The target is a recombinase domain-containing protein from the Parcubacteria group, and the sequence used may be just one domain of it. The binding site combines a helical surface with neighbouring strands and loops. The designs are 69-residue minibinders. All structures and binding effects here are model predictions, and experiments might show otherwise.

Target sequence: MYKKPKNDDKYQWTNHVVGKMLYYRISESLVKRVVRFPKRTETGVAPDTIACMQSTGSKNRPSEVWTMYQSIGEKKKKIISAWRYPGVSKVGEPIPIPEEILNELTEL

Starting binder: QSYEEELQEFFNRVKSAEGKEKPEKYQKEYEDLRRYFEEQIKKIDPDEAEELRDLIKLLDDFMEEVLSQ

A model of the two together, with the target as the first chain:
């Protein structure tokens, strides 16, 4: 069972991302790993956000895990969203963000 | 060579070997790296030690995930 992450001096967790973490089965530790050790970092789709990813899956079934966050001051990151992409996204193309996440982010 | 860089290199080595080698082959490296971080915690100031404890938690969680596959 995934535990709800607690806010602290380094991470703030939105209600949206908690829901996505449950839906996509993305643990708090995995989010932190992606944010601290990204394979690739892109401009996020919301203002002042950064999207970062790590490769997941296998050679036969490659996939990615993505996290989008906003920096708050020098030390803290507000984790906005997270999702899985069942494939290999290309550098230079728009990030593979699900339409439902885009719609939910614009509701703010 | 920061603690974060050492941890990232370890993660990269394990991920590169997925499907080629059994995860148990990295158990010794994990134990050595973990022991090294624990020893450094004793020598550094409390704020830096707290950062390193966070890295140890990420290391432990990663290994648990890898070994449970």
């Amino acid at each position: 069972m995934y535990k709800k992450p607690k806010n602290d001096d380094k991470y703030q967790w939105t209600n949206h991302v908690v829901g996505k973490m449950l839906y996509y089965r993305i643990s708090e530790s995995l989010v932190k790993r992606v944010v601290r050790f990204p394979k690739r970092t892109e401009t996020g789709v919301a203002p002042d956000t950064i999207a970062c990813m790590q490769s997941t899956g296998s050679k036969n079934r490659p996939s990615e895990v993505w996290t989008m966050y906003q920096s708050i001051g020098e030390k803290k990151k507000k984790i906005i969203s997270a999702w899985r992409y069942p494939g290999v996204s290309k550098v230079g193309e728009p990030i593979p963000i699900p339409e439902e996440i885009l719609n939910e982010l614009t509701e703010l | 060579q920061s603690y974060e860089e050492e941890l990232q290199e370890f993660f990269n080595r394990v991920k590169s070997a997925e499907g080629k080698e059994k995860p148990e082959k990295y158990q010794k490296e994990y134990e050595d790296l973990r022991r090294y971080f624990e020893e450094q915690i004793k020598k550094i100031d409390p704020d830096e030690a707290e950062e390193l404890r966070d890295l140890i938690k990420l290391l432990d969680d990663f290994m648990e995930e890898v070994l449970s596959q």

On the target, the site comprises S29, L30, K32, R33 and R36 in helices, Y11, Q54, S55 and T56 in strands, and K10, S27, F37, G57, S58 and K59 in loops. The binder meets it with helices 1 and 3. Each mutant is made from the running best, initially the starting binder, and compared with it.

## Mutant 1: E4K

Binder E4, in helix 1, forms a salt bridge with target R36. The thing to know about E4K is that it is predicted to weaken the interaction. No reliable bound structure emerges, probably because an attractive charge pair becomes a repulsive one.

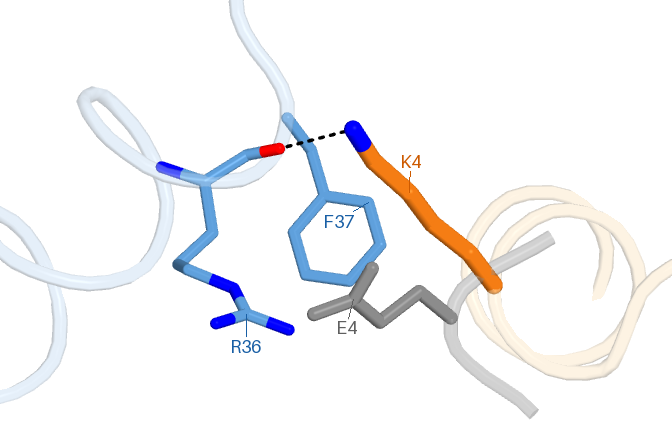
E4K beside target R36 and F37, with the old side chain gray, the new one orange and target residues blue. The close-ups each come from a single predicted structure, whose polar contacts are dashed; the text goes by what most predictions agree on, which may be fewer bonds.

## Mutant 2: F62I

Binder F62, in helix 3, lies against target R33. It seems from the modelling that the F62I variant binds less strongly than the running best. Its placement becomes uncertain. An aromatic face suits arginine, and the smaller, branched isoleucine may be unable to replace it.

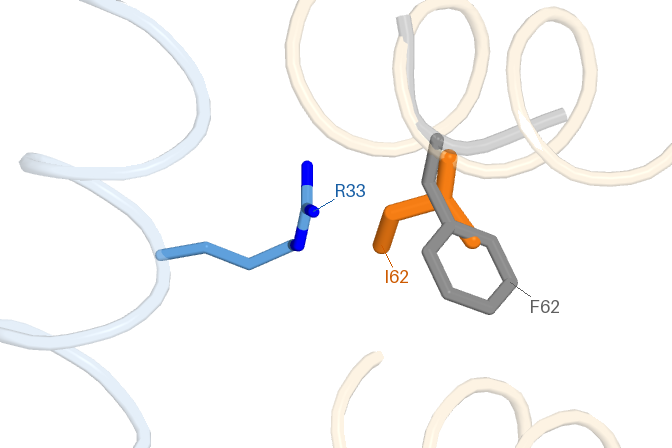
F62I near target R33, overlaid on the earlier design's pose.

## Mutant 3: E4R/L7G/L58D

Binder E4 pairs with target R36, L7 in helix 1 touches target F37, and L58 in helix 3 touches target S29. Introduce E4R/L7G/L58D and the prediction is a decline in binding, with no dependable complex. Charge reversal and the loss of hydrophobic side chains could each contribute.

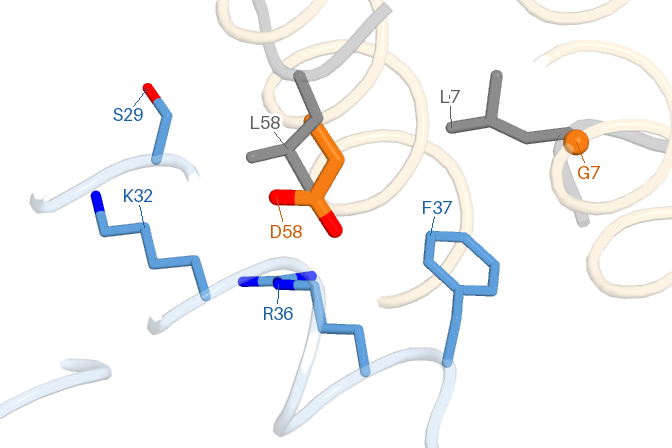
L58D and L7G with target S29, K32, R36 and F37.

## Mutant 4: E4T/E51Q/E65N

These binder glutamates all form salt bridges: E4 with target R36, E51 with target K10 and R36, and E65 with target R33. The latter two sit in helix 3. E4T/E51Q/E65N is predicted to weaken the interaction, and the binding mode is unresolved. Neutral side chains presumably complement this basic surface poorly, though their separate effects are unknown.

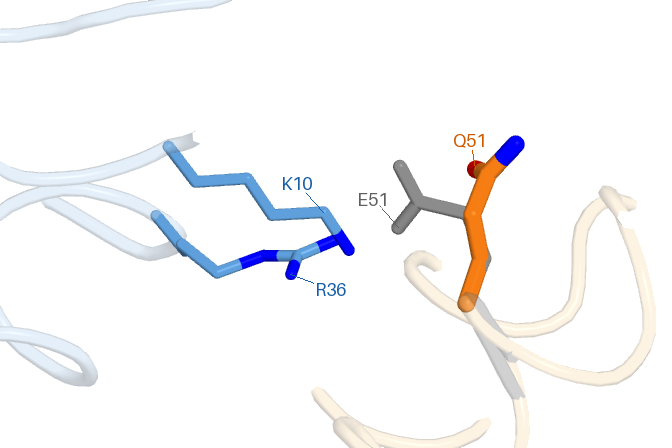
E51Q near target K10 and R36, overlaid on the earlier design's pose.

## Mutant 5: E51Q

Here only binder E51, which bridges target K10 and R36, changes. The E51Q variant seems, by computation, to bind less strongly than the running best, and again cannot be placed reliably. Glutamine keeps roughly the shape of glutamate, so the missing charge is the likely cause.

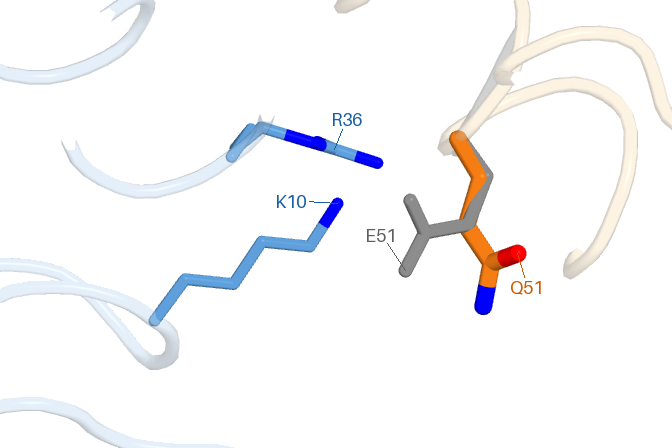
E51Q superimposed on the earlier design's pose, with target K10 and R36.

## Mutant 6: F11M/K15Q/L58I

In binder helix 1, F11 rests on target R33 and F37, while K15 grazes target S55. In helix 3, L58 touches target S29. Introduce F11M/K15Q/L58I and what you get is a large predicted improvement in binding. This becomes the running best.

M11 keeps the contacts of F11, Q15 hydrogen-bonds to target Q54, and I58 sits against target K32, R33 and F37. Binder E18 now touches target K59 and hydrogen-bonds to its backbone, and binder E51 adds packing against target K10. A closer hydrophobic fit and less positive charge may both help, but no single mutation can be credited.

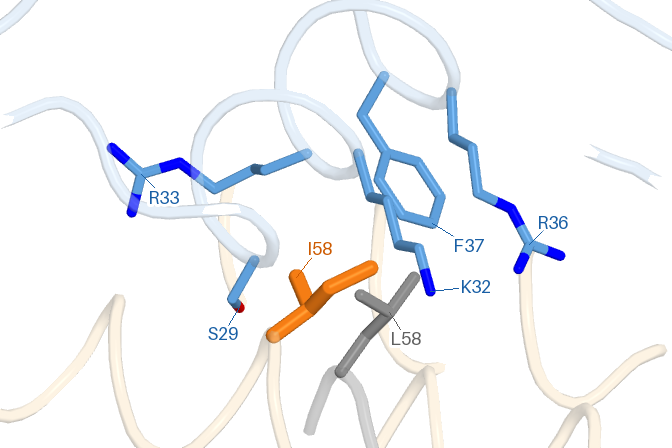
L58I among target S29, K32, R33, R36 and F37.

## Mutant 7: E51Q/D54P/L55R

In binder helix 3, E51 bridges target K10 and R36, D54 pairs with target K32, and L55 contacts target F37. The main point about E51Q/D54P/L55R is that it greatly weakens the modelled interaction. No credible complex remains. E51Q is already unfavorable alone, proline may distort the helix, and arginine brings positive charge to a basic site.

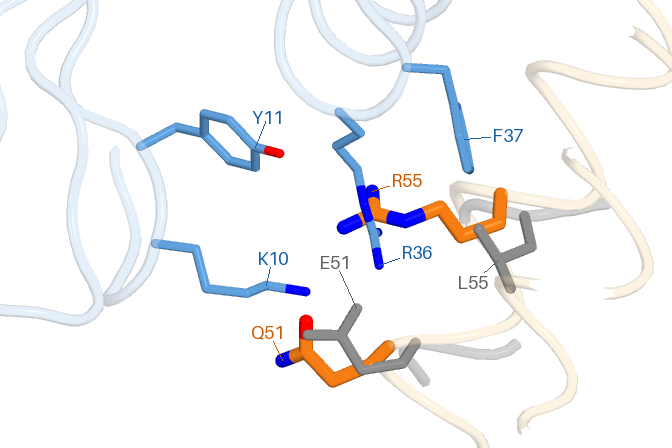
E51Q and L55R overlaid on the earlier design's pose, with target K10, Y11, R36 and F37.

## Mutant 8: K57A

Binder K57, in helix 3, only brushes target S29. It seems that the K57A variant has stronger predicted binding than the running best, and it is carried forward.

A57 is just as marginal a contact. Binder D54 gains packing against target K32, while binder M11 loses contact with target R33 and binder D61 loses its hydrogen bond to target S29. These shifts do not clearly explain the gain, which may reflect reduced positive charge or alanine's preference for helices.

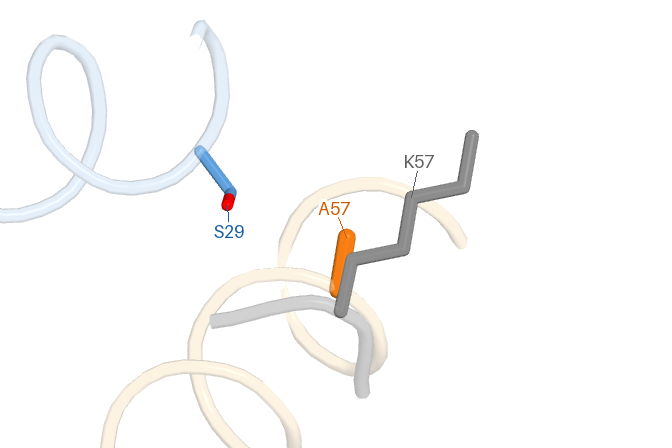
K57A beside target S29.

## Mutant 9: E4W

Binder E4 now touches target F37 as well as pairing with target R36. Introduce E4W and the result is a steep decline in computed binding, with no trustworthy pose. Tryptophan could in principle stack on either partner, but apparently cannot replace the acid.

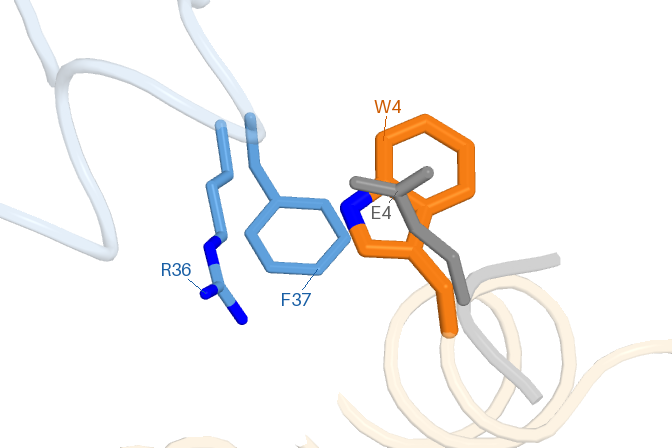
E4W with target R36 and F37.

## Mutant 10: Q8K/E18D/E65Q

Binder Q8, in helix 1, contacts target F37, the loop residue E18 rests on target K59, and E65 pairs with target R33. Q8K/E18D/E65Q is expected to weaken the interaction.

K8 still contacts target F37, D18 hardly reaches target K59, and Q65 has a hydrogen bond to target R33 in place of the salt bridge. That lost charge pair is a plausible cause, although it is not isolated here.

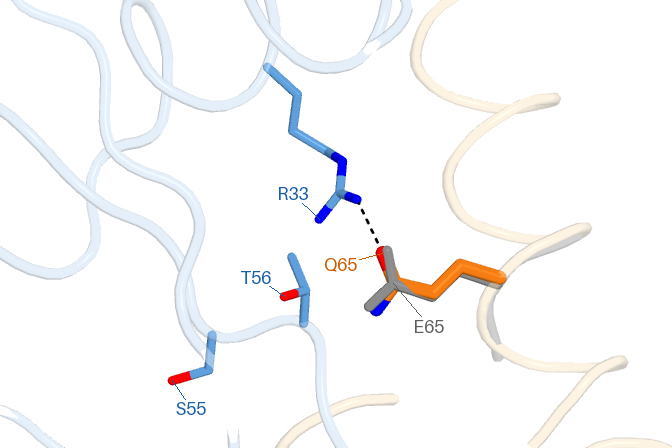
E65Q with target R33, S55 and T56.

## Mutant 11: Q8L/E65H/Q69Y

Binder Q8 touches target F37, E65 pairs with target R33, and the terminal Q69 skims target G57 and S58. In the prediction, the Q8L/E65H/Q69Y variant appears to bind far less strongly than the running best.

L8 stays on target F37, Y69 lies against target G57 and S58, and H65 contacts target T56. The salt bridge to target R33 disappears, as does the packing of binder E18 on target K59. The added contacts seemingly cannot compensate, though the individual effects are not separated.

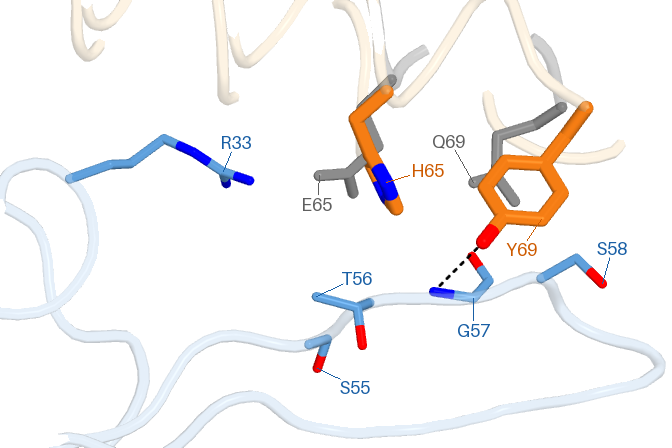
E65H and Q69Y with target R33, S55, T56, G57 and S58.

## Mutant 12: E18G

Binder E18 lies against target K59. Introduce E18G and what you get is essentially no shift in predicted binding, so the running best stands. G18 makes only glancing contact with target K59, and binder M11 regains target R33. The E18 side chain probably contributes little.

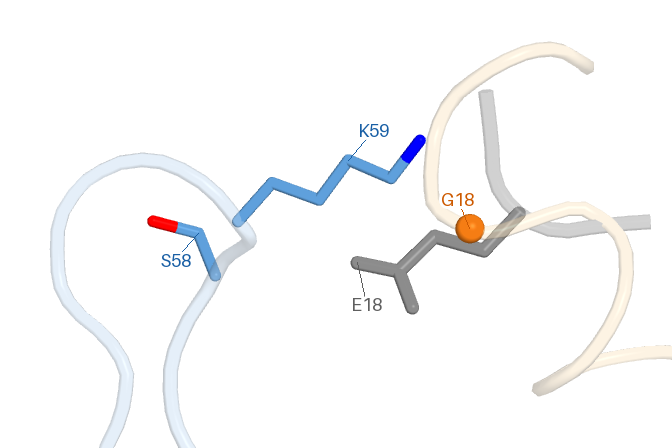
E18G near target S58 and K59.

## Mutant 13: E51D

Binder E51 lies against target K10 and forms salt bridges with it and target R36. The thing to know about E51D is that it strengthens the predicted interaction, making it the new running best.

D51 keeps the salt bridges but gives up the packing. Together with E51Q, this suggests that charge matters more than length here. The contacts do not explain the gain, though a shorter side chain may lose less freedom on binding.

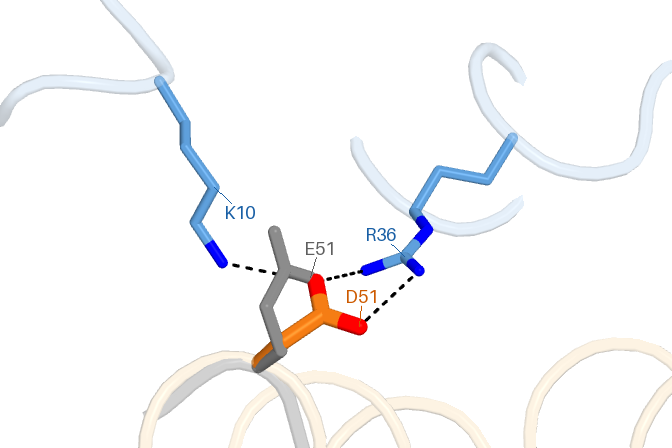
E51D with target K10 and R36.

## Mutant 14: D54E

Binder D54 forms salt bridges with target K10 and K32 and packs against the latter. It seems from the modelling that the D54E variant binds more strongly than the running best, and the mutation is kept.

E54 retains those contacts, adds a salt bridge to target R36, and both touches and hydrogen-bonds to target Y11. The extra methylene probably carries the charge further into this basic cluster.

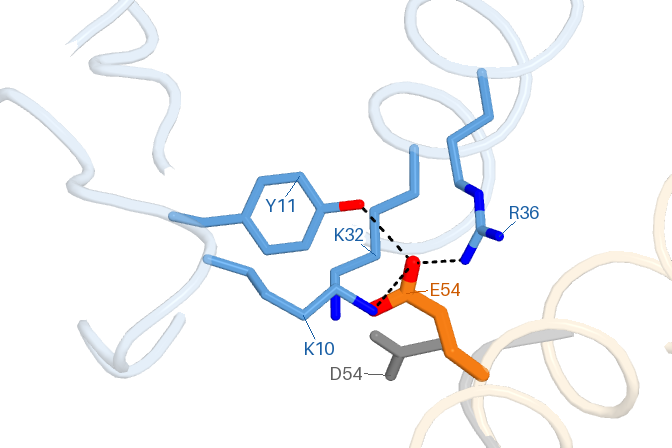
D54E among target K10, Y11, K32 and R36.

## Mutant 15: Q8K

Binder Q8 rests on target F37. Introduce Q8K and computed binding stays about the same, so it is not adopted. K8 keeps the contact, presumably through its aliphatic portion. Added positive charge is thus tolerated at this position.

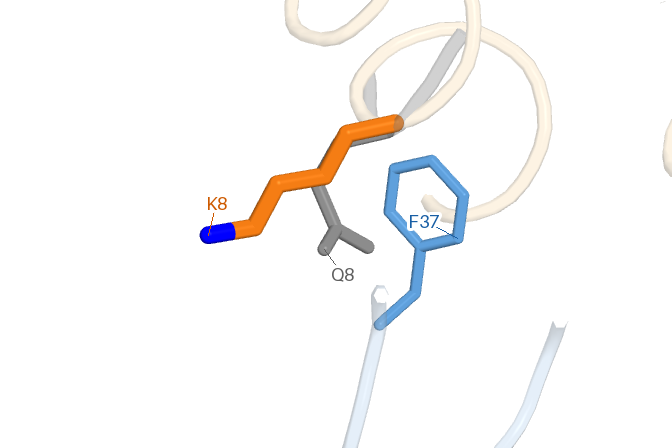
Q8K beside target F37.

## Mutant 16: E9S

Binder E9, in helix 1, has no consistent contact with the target. E9S is predicted to leave the interaction much as it is, and the running best stands. S9 also makes no stable contact. Binder E18 loses its packing on target S58 and a hydrogen bond to the target K59 backbone, apparently at little cost.

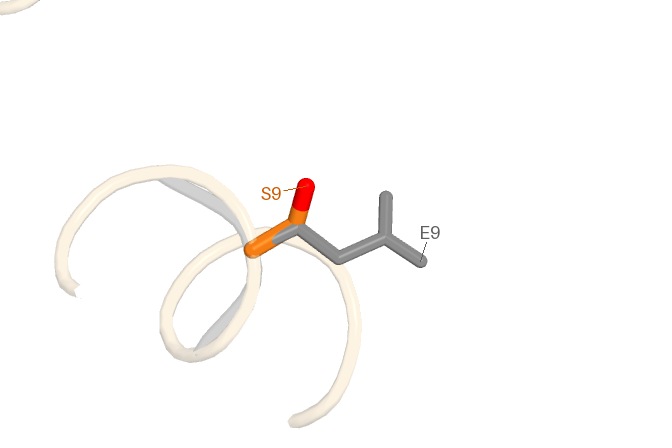
E9S, with no target residue close enough to be drawn.

## Mutant 17: E18D

Binder E18 touches target S58 and K59, with backbone-mediated hydrogen bonds to the latter. The E18D variant seems to match the running best in predicted binding and is not adopted. D18 retains only a hydrogen bond to the target K59 backbone, again suggesting a dispensable side chain.

With Q8K and E18D each neutral alone, E65Q is the likeliest cause of the decline in mutant 10, although the background has since changed.

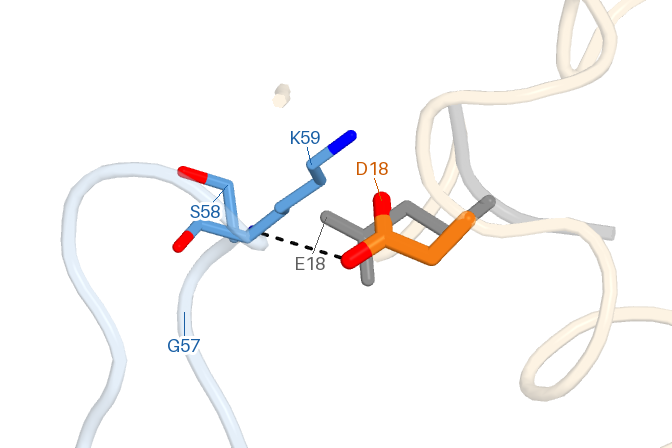
E18D with target G57, S58 and K59.

## Mutant 18: E4L/E18D/I58Q

Binder E4 engages target R36 and F37, E18 touches target S58 and K59, and I58 sits against target K32, R33 and F37. Introduce E4L/E18D/I58Q and what you get is a large predicted decline in binding, with no convincing complex. Since E18D is tolerated alone, the likely causes are the lost acid at position 4, the polar residue at position 58, or both.

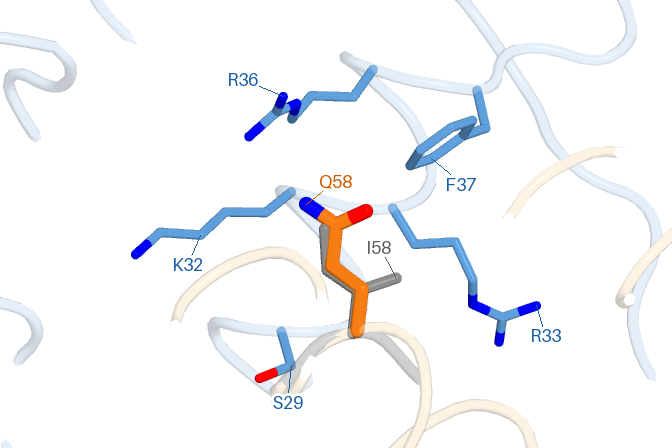
I58Q overlaid on the earlier design's pose, with target S29, K32, R33, R36 and F37.

## The final design

The best design overall is mutant 14, which carries F11M/K15Q/E51D/D54E/K57A/L58I. Its interface is modelled with confidence, and it is predicted to bind far better than the starting binder.

Final binder: QSYEEELQEFMNRVQSAEGKEKPEKYQKEYEDLRRYFEEQIKKIDPDEAEDLRELIAILDDFMEEVLSQ

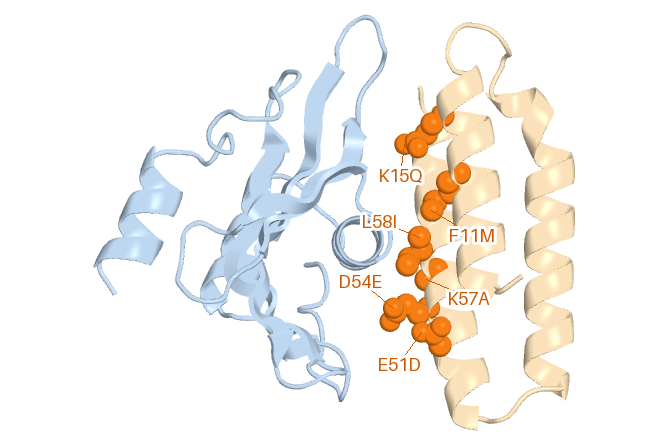
The final complex, with the target pale blue, the binder pale orange and side chains that differ from the start as orange spheres.

## What the target wants

The predictions favor acidic side chains facing the target's basic residues. Binder E4 pairs with target R36, D51 with target K10 and R36, and E54 with target K10, K32 and R36. Length matters too, with aspartate preferred at 51 and glutamate at 54. Binder E65, opposite target R33, also appears worth keeping, although it is only ever changed in combination.

They also favor hydrophobic packing around target F37 and the stems of the basic side chains, supplied by binder L7, M11, L55 and I58, with aromatic F62 against target R33. Of these, only position 62 is tested alone. Alanine is preferred to lysine at binder position 57, while positions 8, 9 and 18 tolerate the single substitutions tried.

The changes to avoid, on these predictions, are neutralizing or reversing the key acids and replacing F62 with isoleucine. On the weaker evidence of combined mutations, it is also prudent to avoid glycine at binder position 7, proline at 54, and polar or charged side chains at 55 and 58.